Sequence variants of a minibinder against a NIPSNAP domain-containing protein

The starting design is an 87-residue minibinder that lays its third strand and second helix against a NIPSNAP domain-containing protein from Pseudomonadota. All structures and effects on binding described here are computed estimates, presumably reasonable but not measured.

Target sequence: MFYEMRTYTIQIGKMQTYLKHFEENGLPVISRYTTLVGWWYTEIGELNQVIHIWAYESLDERIKKRTALYQDPDWLEGFVPIAFPMLEKMESKLLMPAAFSPIK

Starting binder sequence: GKVRLEIFDLDKGELLDVVDGMTAKEAYNVMKKARENGWEVIYTDVNVNDKGQFILIALFIDKDGRVYEYDFIFRTFEDVYEVLKKH

Co-folded model of the target and the binder:
């Protein structure tokens, strides 16, 4: 298994709108294709960030799943046009678990 | 808006070319022309950089199976969305 950690910076004043939109219109759709490990937003520190981690069997599987996601009209038409304009930054890191990690 | 394209050779990890000043239509036509020539074009990700620009990341796979990464950098959401809709 490998993991992808995505870190998005949300526009000031948009966090609650983003969280609600993701819960209602994003999560049910992306869950058809990918496995959520955890989803967080910052309470202290660099505010207005969401951090979420997804699990994949391989890089090829990630490519296939994310391609299928962007072809799903519930995602491309129902989630993206409201969500993406609220983002000031979107970045990702691909992670491998260390041997001692409880999640492997 | 202006679209910048950065092309990478994934086997060597090298920047091969930069094409700047394209329209969103011209950026889509790059993908369309590749497909017409027998290449496979696969959208793998969308990211947003420190300047707030949207990056559409695509794999371009030629007829021999060589894989290139094309990073299309859009200044506005509207421009990247017009390309995503045609996928």
């Amino acid at each position: 298994m490998f993991y992808e950690m995505r870190t998005y910076t949300i526009q000031i004043g948009k966090m609650q709108t983003y969280l609600k939109h993701f819960e209602e219109n994003g999560l049910p759709v992306i869950s058809r294709y990918t496995t959520l490990v955890g989803w967080w937003y910052t309470e202290i520190g660099e505010l207005n960030q969401v951090i979420h981690i997804w699990a994949y069997e391989s890089l090829d599987e990630r490519i296939k799943k994310r391609t299928a996601l962007y072809q799903d009209p519930d995602w491309l038409e129902g989630f993206v046009p409201i969500a993406f304009p609220m983002l000031e930054k979107m970045e990702s890191k691909l992670l491998m678990p260390a041997a001692f990690s409880p999640i492997k | 808006g202006k679209v910048r394209l950065e092309i990478f050779d994934l086997d060597k990890g090298e920047l091969l070319d930069v094409v700047d000043g394209m329209t969103a239509k011209e950026a889509y036509n790059v993908m369309k022309k590749a497909r017409e020539n027998g290449w496979e074009v696969i959208y793998t990700d969308v990211n947003v950089n420190d300047k707030g620009q949207f990056i559409l990341i695509a794999l371009f796979i030629d007829k021999d199976g060589r894989v290139y990464e094309y990073d299309f950098i859009f200044r506005t959401f509207e421009d990247v969305y017009e390309v995503l809709k045609k996928h």

The binder's third strand passes helical target residues Ile63 and Thr67 and pairs, backbone to backbone, with target Met90. Midway along it, Asp45 forms salt bridges with target Arg6, Arg62 and Arg66, and Val46 rests against target Tyr70 and Phe84. From the binder's second helix, Phe77, Tyr81 and Leu84 cover a nonpolar target patch running from Leu76 to Pro85. All changes below are made in the binder, and the starting design serves as the first lead.

1. Asn47Phe/Val48Ser alters neighbours on the third strand. Asn47 hydrogen-bonds to target Arg6, while Val48 touches target Lys89 and Met90 and pairs with the latter's backbone. The combination is predicted to be severely damaging and is dropped. The binder can no longer be placed reliably on the target, so contacts offer no explanation, and neither change can be blamed alone.

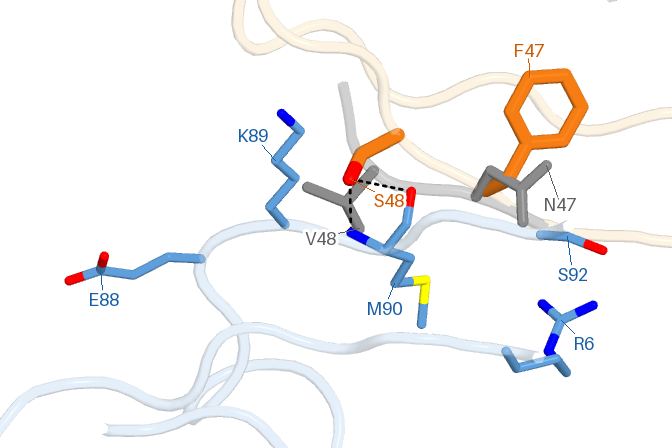
Asn47Phe/Val48Ser, with old side chains in gray, new ones in orange, and target Arg6, Lys89 and Met90 among the residues in blue. Throughout, dashed lines are the polar contacts of just the one model drawn; the text follows the consensus of the predictions, so the two can differ.

2. Asn47Leu replaces only the asparagine bonded to target Arg6. Predicted affinity is much higher, and this variant becomes the current lead. Leu47 lies against target Glu91, binder Tyr43 and Thr44 gain contacts with target Arg62, and binder Leu84 leaves target Leu76. A moderately sized nonpolar residue may let the strand settle better than the polar amide does.

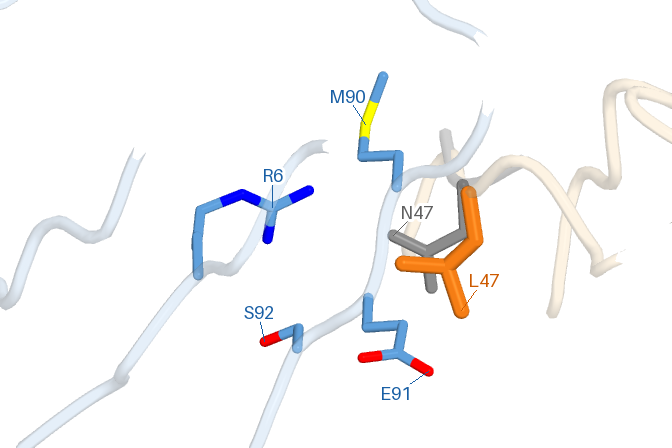
Asn47Leu beside target Arg6, Met90, Glu91 and Ser92.

3. Tyr43Val/Val48Lys changes a tyrosine now touching target Arg62 and Leu94, and the valine beside target Lys89 and Met90. The modelled interaction gets stronger, and both changes are carried forward. Val43 meets target Tyr70, while Lys48 keeps the strand pairing, reaches target Glu88 and hydrogen-bonds to the backbone of target Leu87. Nearby, binder Thr44 switches its backbone bond from target Arg62 to Arg66, and binder Leu47 loses contact with target Glu91. Either change could account for the gain.

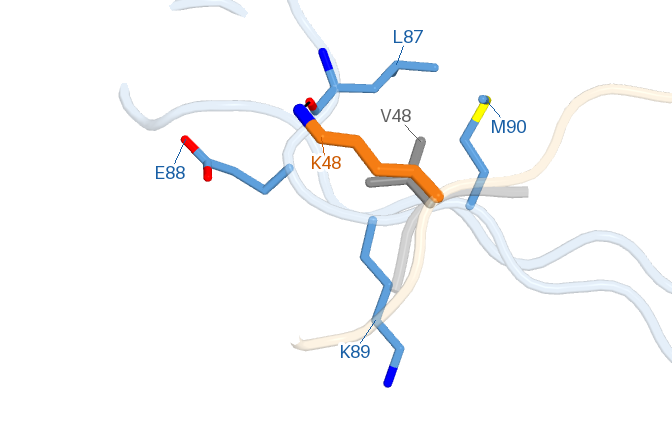
Val48Lys beside target Leu87, Glu88, Lys89 and Met90.

4. Lys48Arg exchanges the lysine lying along target residues Leu87 to Met90 for another positive residue. The change is predicted to be tolerated, without benefit, and the current lead stands. Arginine reproduces the same contacts, suggesting that either long side chain fits.

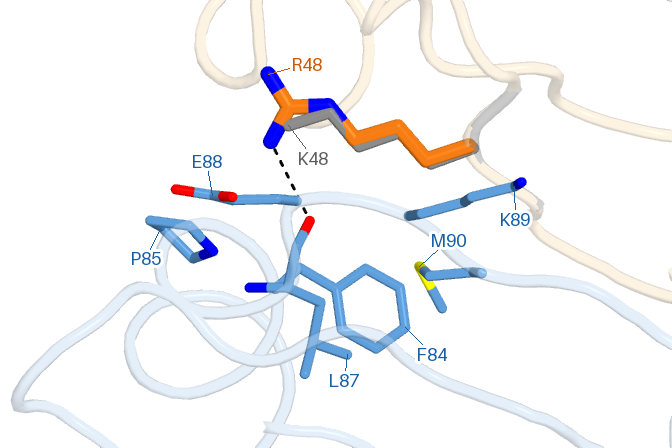
Lys48Arg with target Phe84, Pro85 and Leu87 to Met90.

5. Arg66Lys concerns the binder's own Arg66, a fifth-strand residue with no persistent target contact. Predicted affinity is essentially unchanged, and arginine is retained. Lysine also stays out of the interface, which probably explains the indifference.

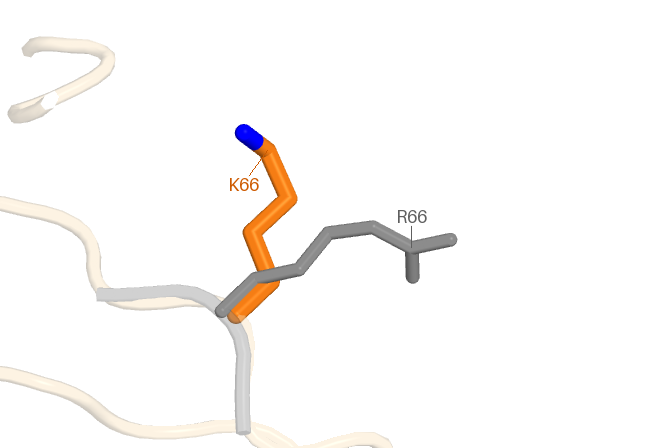
Binder change Arg66Lys, with no target residue near enough to draw.

6. Asp45Glu lengthens the acidic side chain that bridges target Arg6, Arg62 and Arg66, close to the like-charged target Glu4. The modelled interaction gets much weaker, so aspartate stays. Glutamate has the same partners, and the contacts alone do not explain the loss. Its extra methylene may fit poorly among these closely grouped charges.

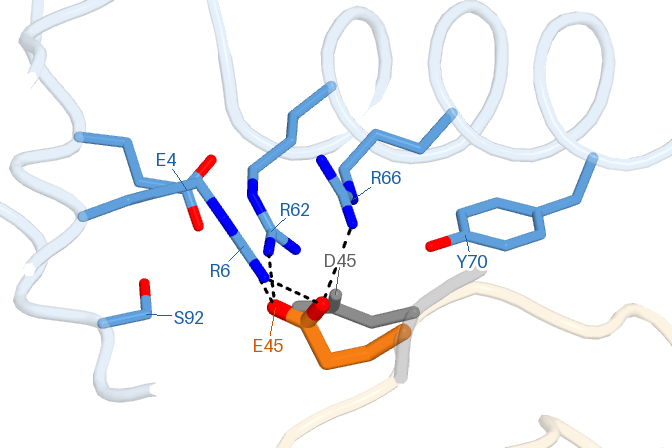
Asp45Glu among target Glu4, Arg6, Arg62 and Arg66.

7. Leu84Phe enlarges a second-helix residue that rests on target Tyr70 in the current lead. This is expected to reduce affinity sharply and is not kept. The new ring touches target Tyr70 and Leu76, but binder His87 loses its hydrogen bond to the Tyr70 backbone. The added bulk may displace the end of the helix.

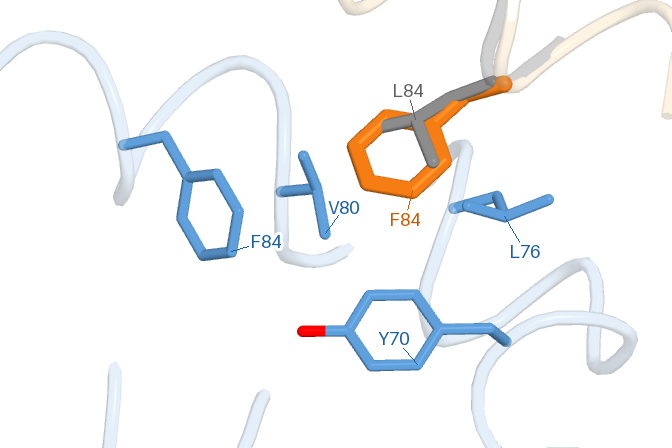
Leu84Phe facing target Tyr70, Leu76, Val80 and Phe84.

8. Asp45Gly/Lys48Tyr replaces both the aspartate engaging the target arginines and the lysine bonded to target Leu87. Predicted affinity is lower, and the current lead is unchanged. Gly45 only grazes target Arg66 and Tyr70, while Tyr48 preserves the strand pairing but touches Leu87 without a hydrogen bond. Loss of the salt bridges is a plausible cause, although this round does not isolate it.

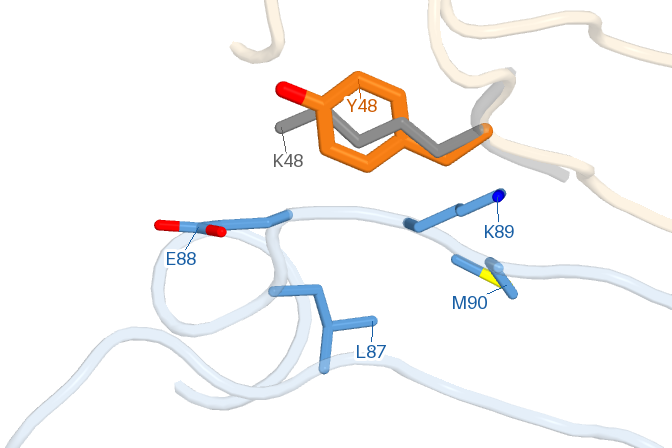
Lys48Tyr along target Leu87, Glu88, Lys89 and Met90.

9. Leu47Tyr puts an aromatic ring where leucine now only brushes target Arg6 and Met90 to Ser92. The change is predicted to be damaging, and leucine remains. Tyr47 does hydrogen-bond to target Arg62 and contact Ser92, so added contacts need not help. Accommodating a large, partly polar ring may cost more than they return.

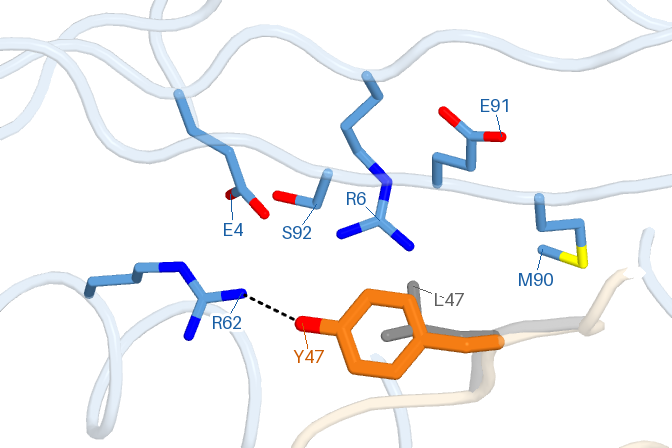
Leu47Tyr near target Arg6, Arg62, Glu91 and Ser92.

10. Ile42Leu substitutes an isomer for the third-strand residue lying against target Thr67. It is expected to enhance affinity and joins the current lead. Leu42 still touches Thr67, and binder Thr44 gains contact with target Ile63. Moving the side-chain branch away from the backbone may seat the strand more comfortably against this target helix.

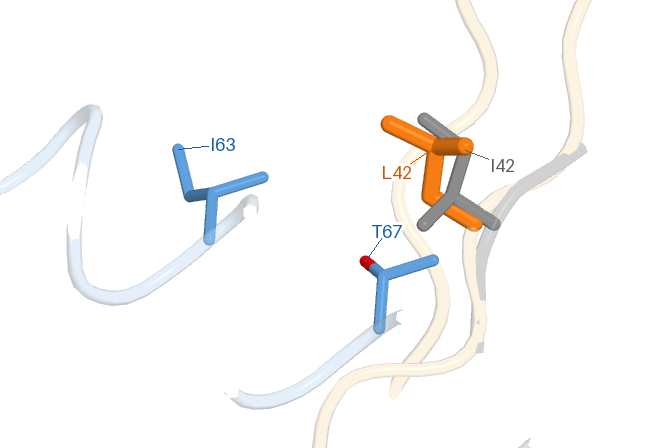
Ile42Leu beside target Ile63 and Thr67.

11. His87Gln changes the binder's terminal residue, which leans on target Tyr70 and hydrogen-bonds to its backbone. The modelled interaction is about as strong as before, and histidine is kept. Glutamine preserves only the hydrogen bond, suggesting that the ring's packing adds little.

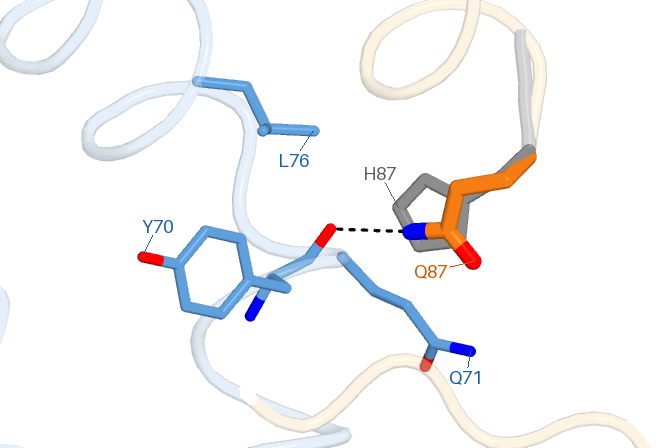
His87Gln near target Tyr70, Gln71 and Leu76.

12. Phe77Ile replaces the second-helix ring that spans target Val80, Pro81, Phe84 and Pro85. Predicted affinity is lower, so phenylalanine stays. Isoleucine reaches only Phe84 and Pro85, and binder Tyr81 moves its hydrogen bond from the backbone of target Leu76 to that of target Pro81. The smaller side chain probably covers too little of this nonpolar patch.

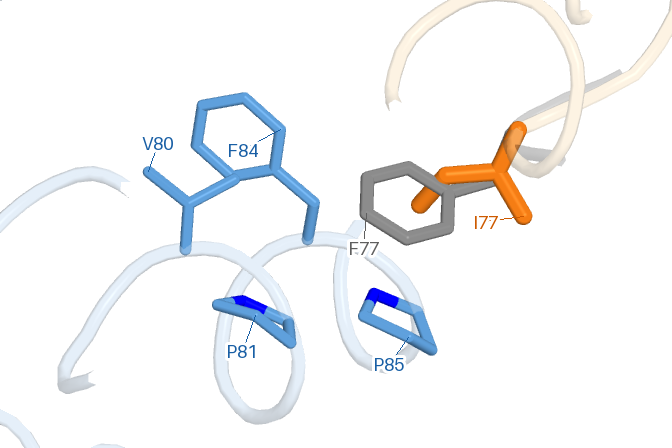
Phe77Ile facing target Val80, Pro81, Phe84 and Pro85.

13. Val43Phe introduces a ring where valine sits against target Tyr70. The modelled interaction gets weaker, and the change is set aside. Phe43 makes only glancing contact with target Arg66, Thr67 and Tyr70, and binder His87 no longer leans on Tyr70. A compact side chain seems to suit this space better.

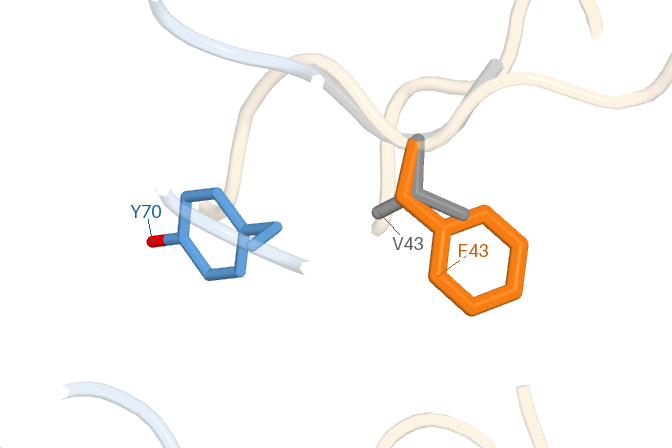
Val43Phe beside target Tyr70.

14. Arg75Asn removes a positive charge from a binder loop position that does not consistently touch the target. No appreciable effect on affinity is predicted, and the current lead stands. Asparagine makes no lasting contact either, so the position probably contributes little.

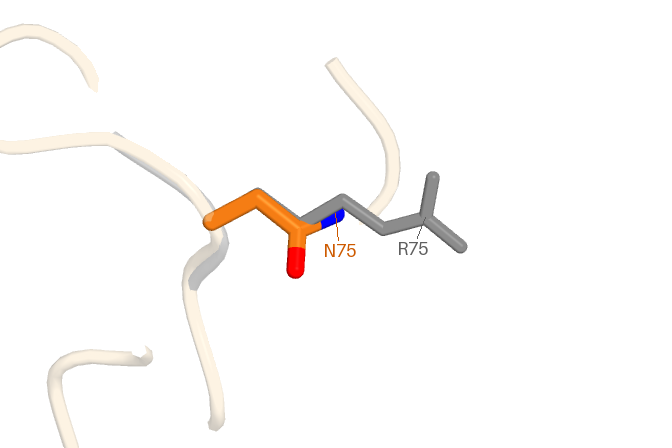
Arg75Asn, with no target residue within drawing distance.

15. Asp50Asn neutralizes a loop residue that touches target Lys89 and forms a salt bridge with it. The change is predicted to be tolerated, though it is not adopted. Asn50 loses the bridge and only skims Lys89. This ion pair may be worth little because water competes for charges at the edge of an interface.

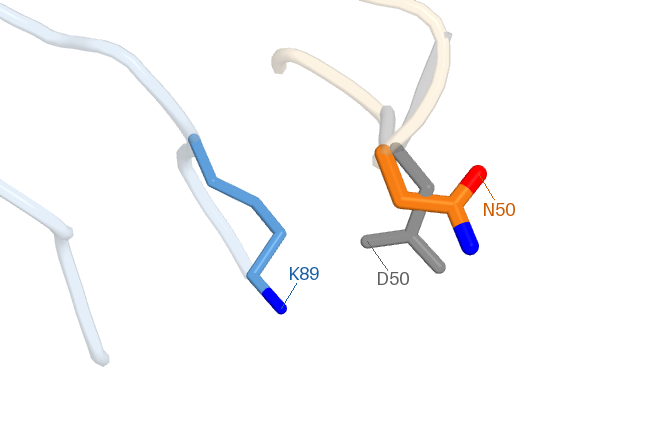
Asp50Asn beside target Lys89.

16. Leu42Lys/His87Gln alters the leucine on target Thr67 together with the histidine on target Tyr70. Predicted affinity stays about level, and neither change is carried forward. Lys42 maintains the Thr67 contact, and Gln87 again keeps just the hydrogen bond. Lysine, like leucine, is unbranched next to the backbone, and its hydrocarbon stem may serve the same purpose.

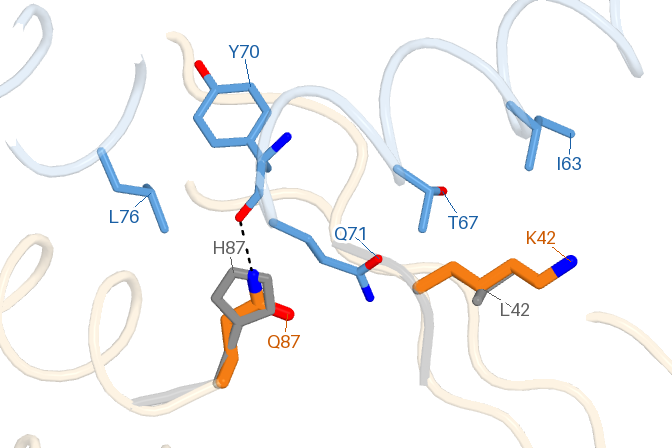
Leu42Lys/His87Gln with target Ile63, Thr67, Tyr70, Gln71 and Leu76.

17. Leu47Val shortens the side chain loosely adjoining target Arg6 and Met90 to Ser92. The result is predicted to be neutral, and leucine is retained. Valine lightly touches target Arg6, Met90 and Ser92, while binder Phe54 gains contact with target Phe84. Modest size and aliphatic character appear to matter more here than any particular contact.

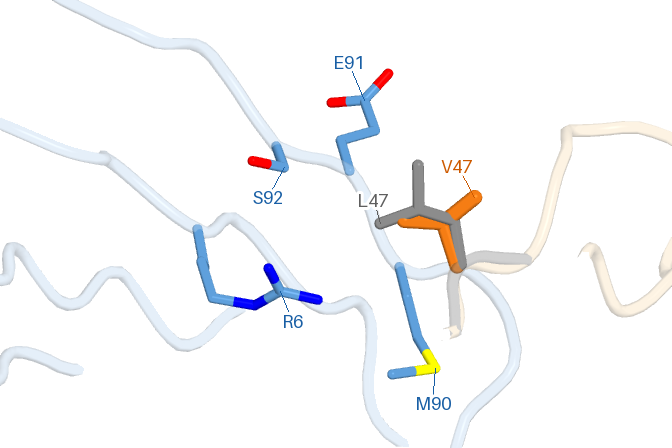
Leu47Val near target Arg6, Met90, Glu91 and Ser92.

18. Lys48Met removes the charge from the residue that bonds to target Leu87 and runs along Glu88 to Met90. The modelled interaction hardly changes in strength, and lysine stays. Methionine lies along the same stretch and keeps the Met90 pairing without the Leu87 hydrogen bond, and binder Phe54 again meets target Phe84. That bond and the positive charge thus appear dispensable.

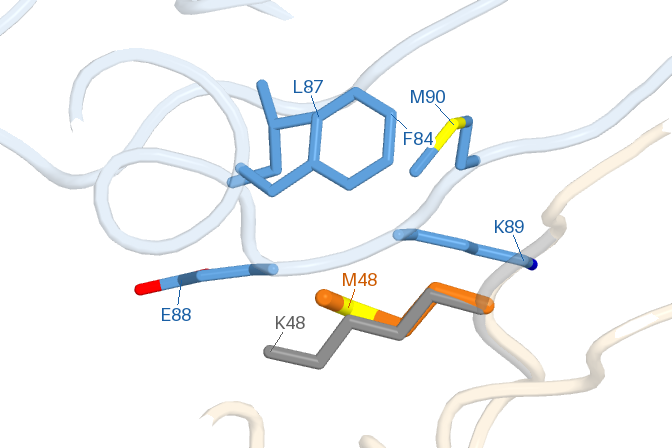
Lys48Met with target Phe84 and Leu87 to Met90.

The best design overall is the lead from round 10, carrying Ile42Leu/Tyr43Val/Asn47Leu/Val48Lys. Its predicted affinity is much higher than that of the starting design, and its interface is modelled with confidence.

Final binder sequence: GKVRLEIFDLDKGELLDVVDGMTAKEAYNVMKKARENGWEVLVTDVLKNDKGQFILIALFIDKDGRVYEYDFIFRTFEDVYEVLKKH

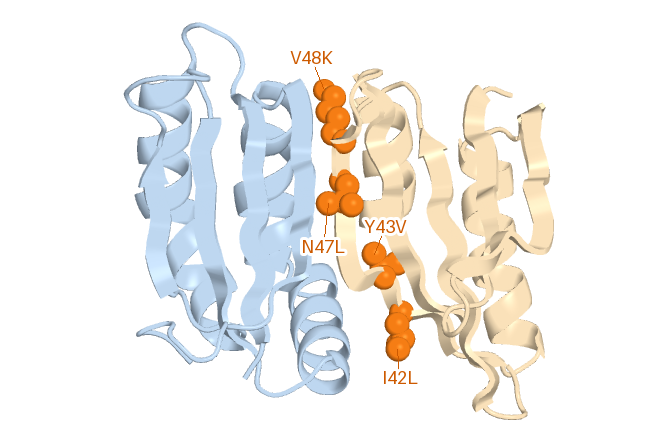
The final complex, with the target in pale blue, the binder in pale orange and side chains that differ from the start as orange spheres.

The predictions favor an interface carried by binder strand positions 42 to 48 and the second helix. At its center, Asp45 engages target Arg6, Arg62 and Arg66, flanked by backbone hydrogen bonds from binder Thr44 and Val46. Position 42 does better with leucine than isoleucine and appears to accept lysine. Position 43 suits compact valine, and 47 a modest aliphatic residue such as leucine or valine. Position 48 pairs with target Met90 and takes long, flexible lysine, arginine or methionine about equally. On the helix, the preferred arrangement has Phe77 beside Tyr81 over the target's nonpolar patch, with Leu84 against target Tyr70. Binder positions 50, 66, 75 and 87 tolerate the substitutions tried. The predictions argue against lengthening Asp45, probably against removing its charge, and against shrinking Phe77 or placing aromatic rings at binder positions 43, 47 or 84.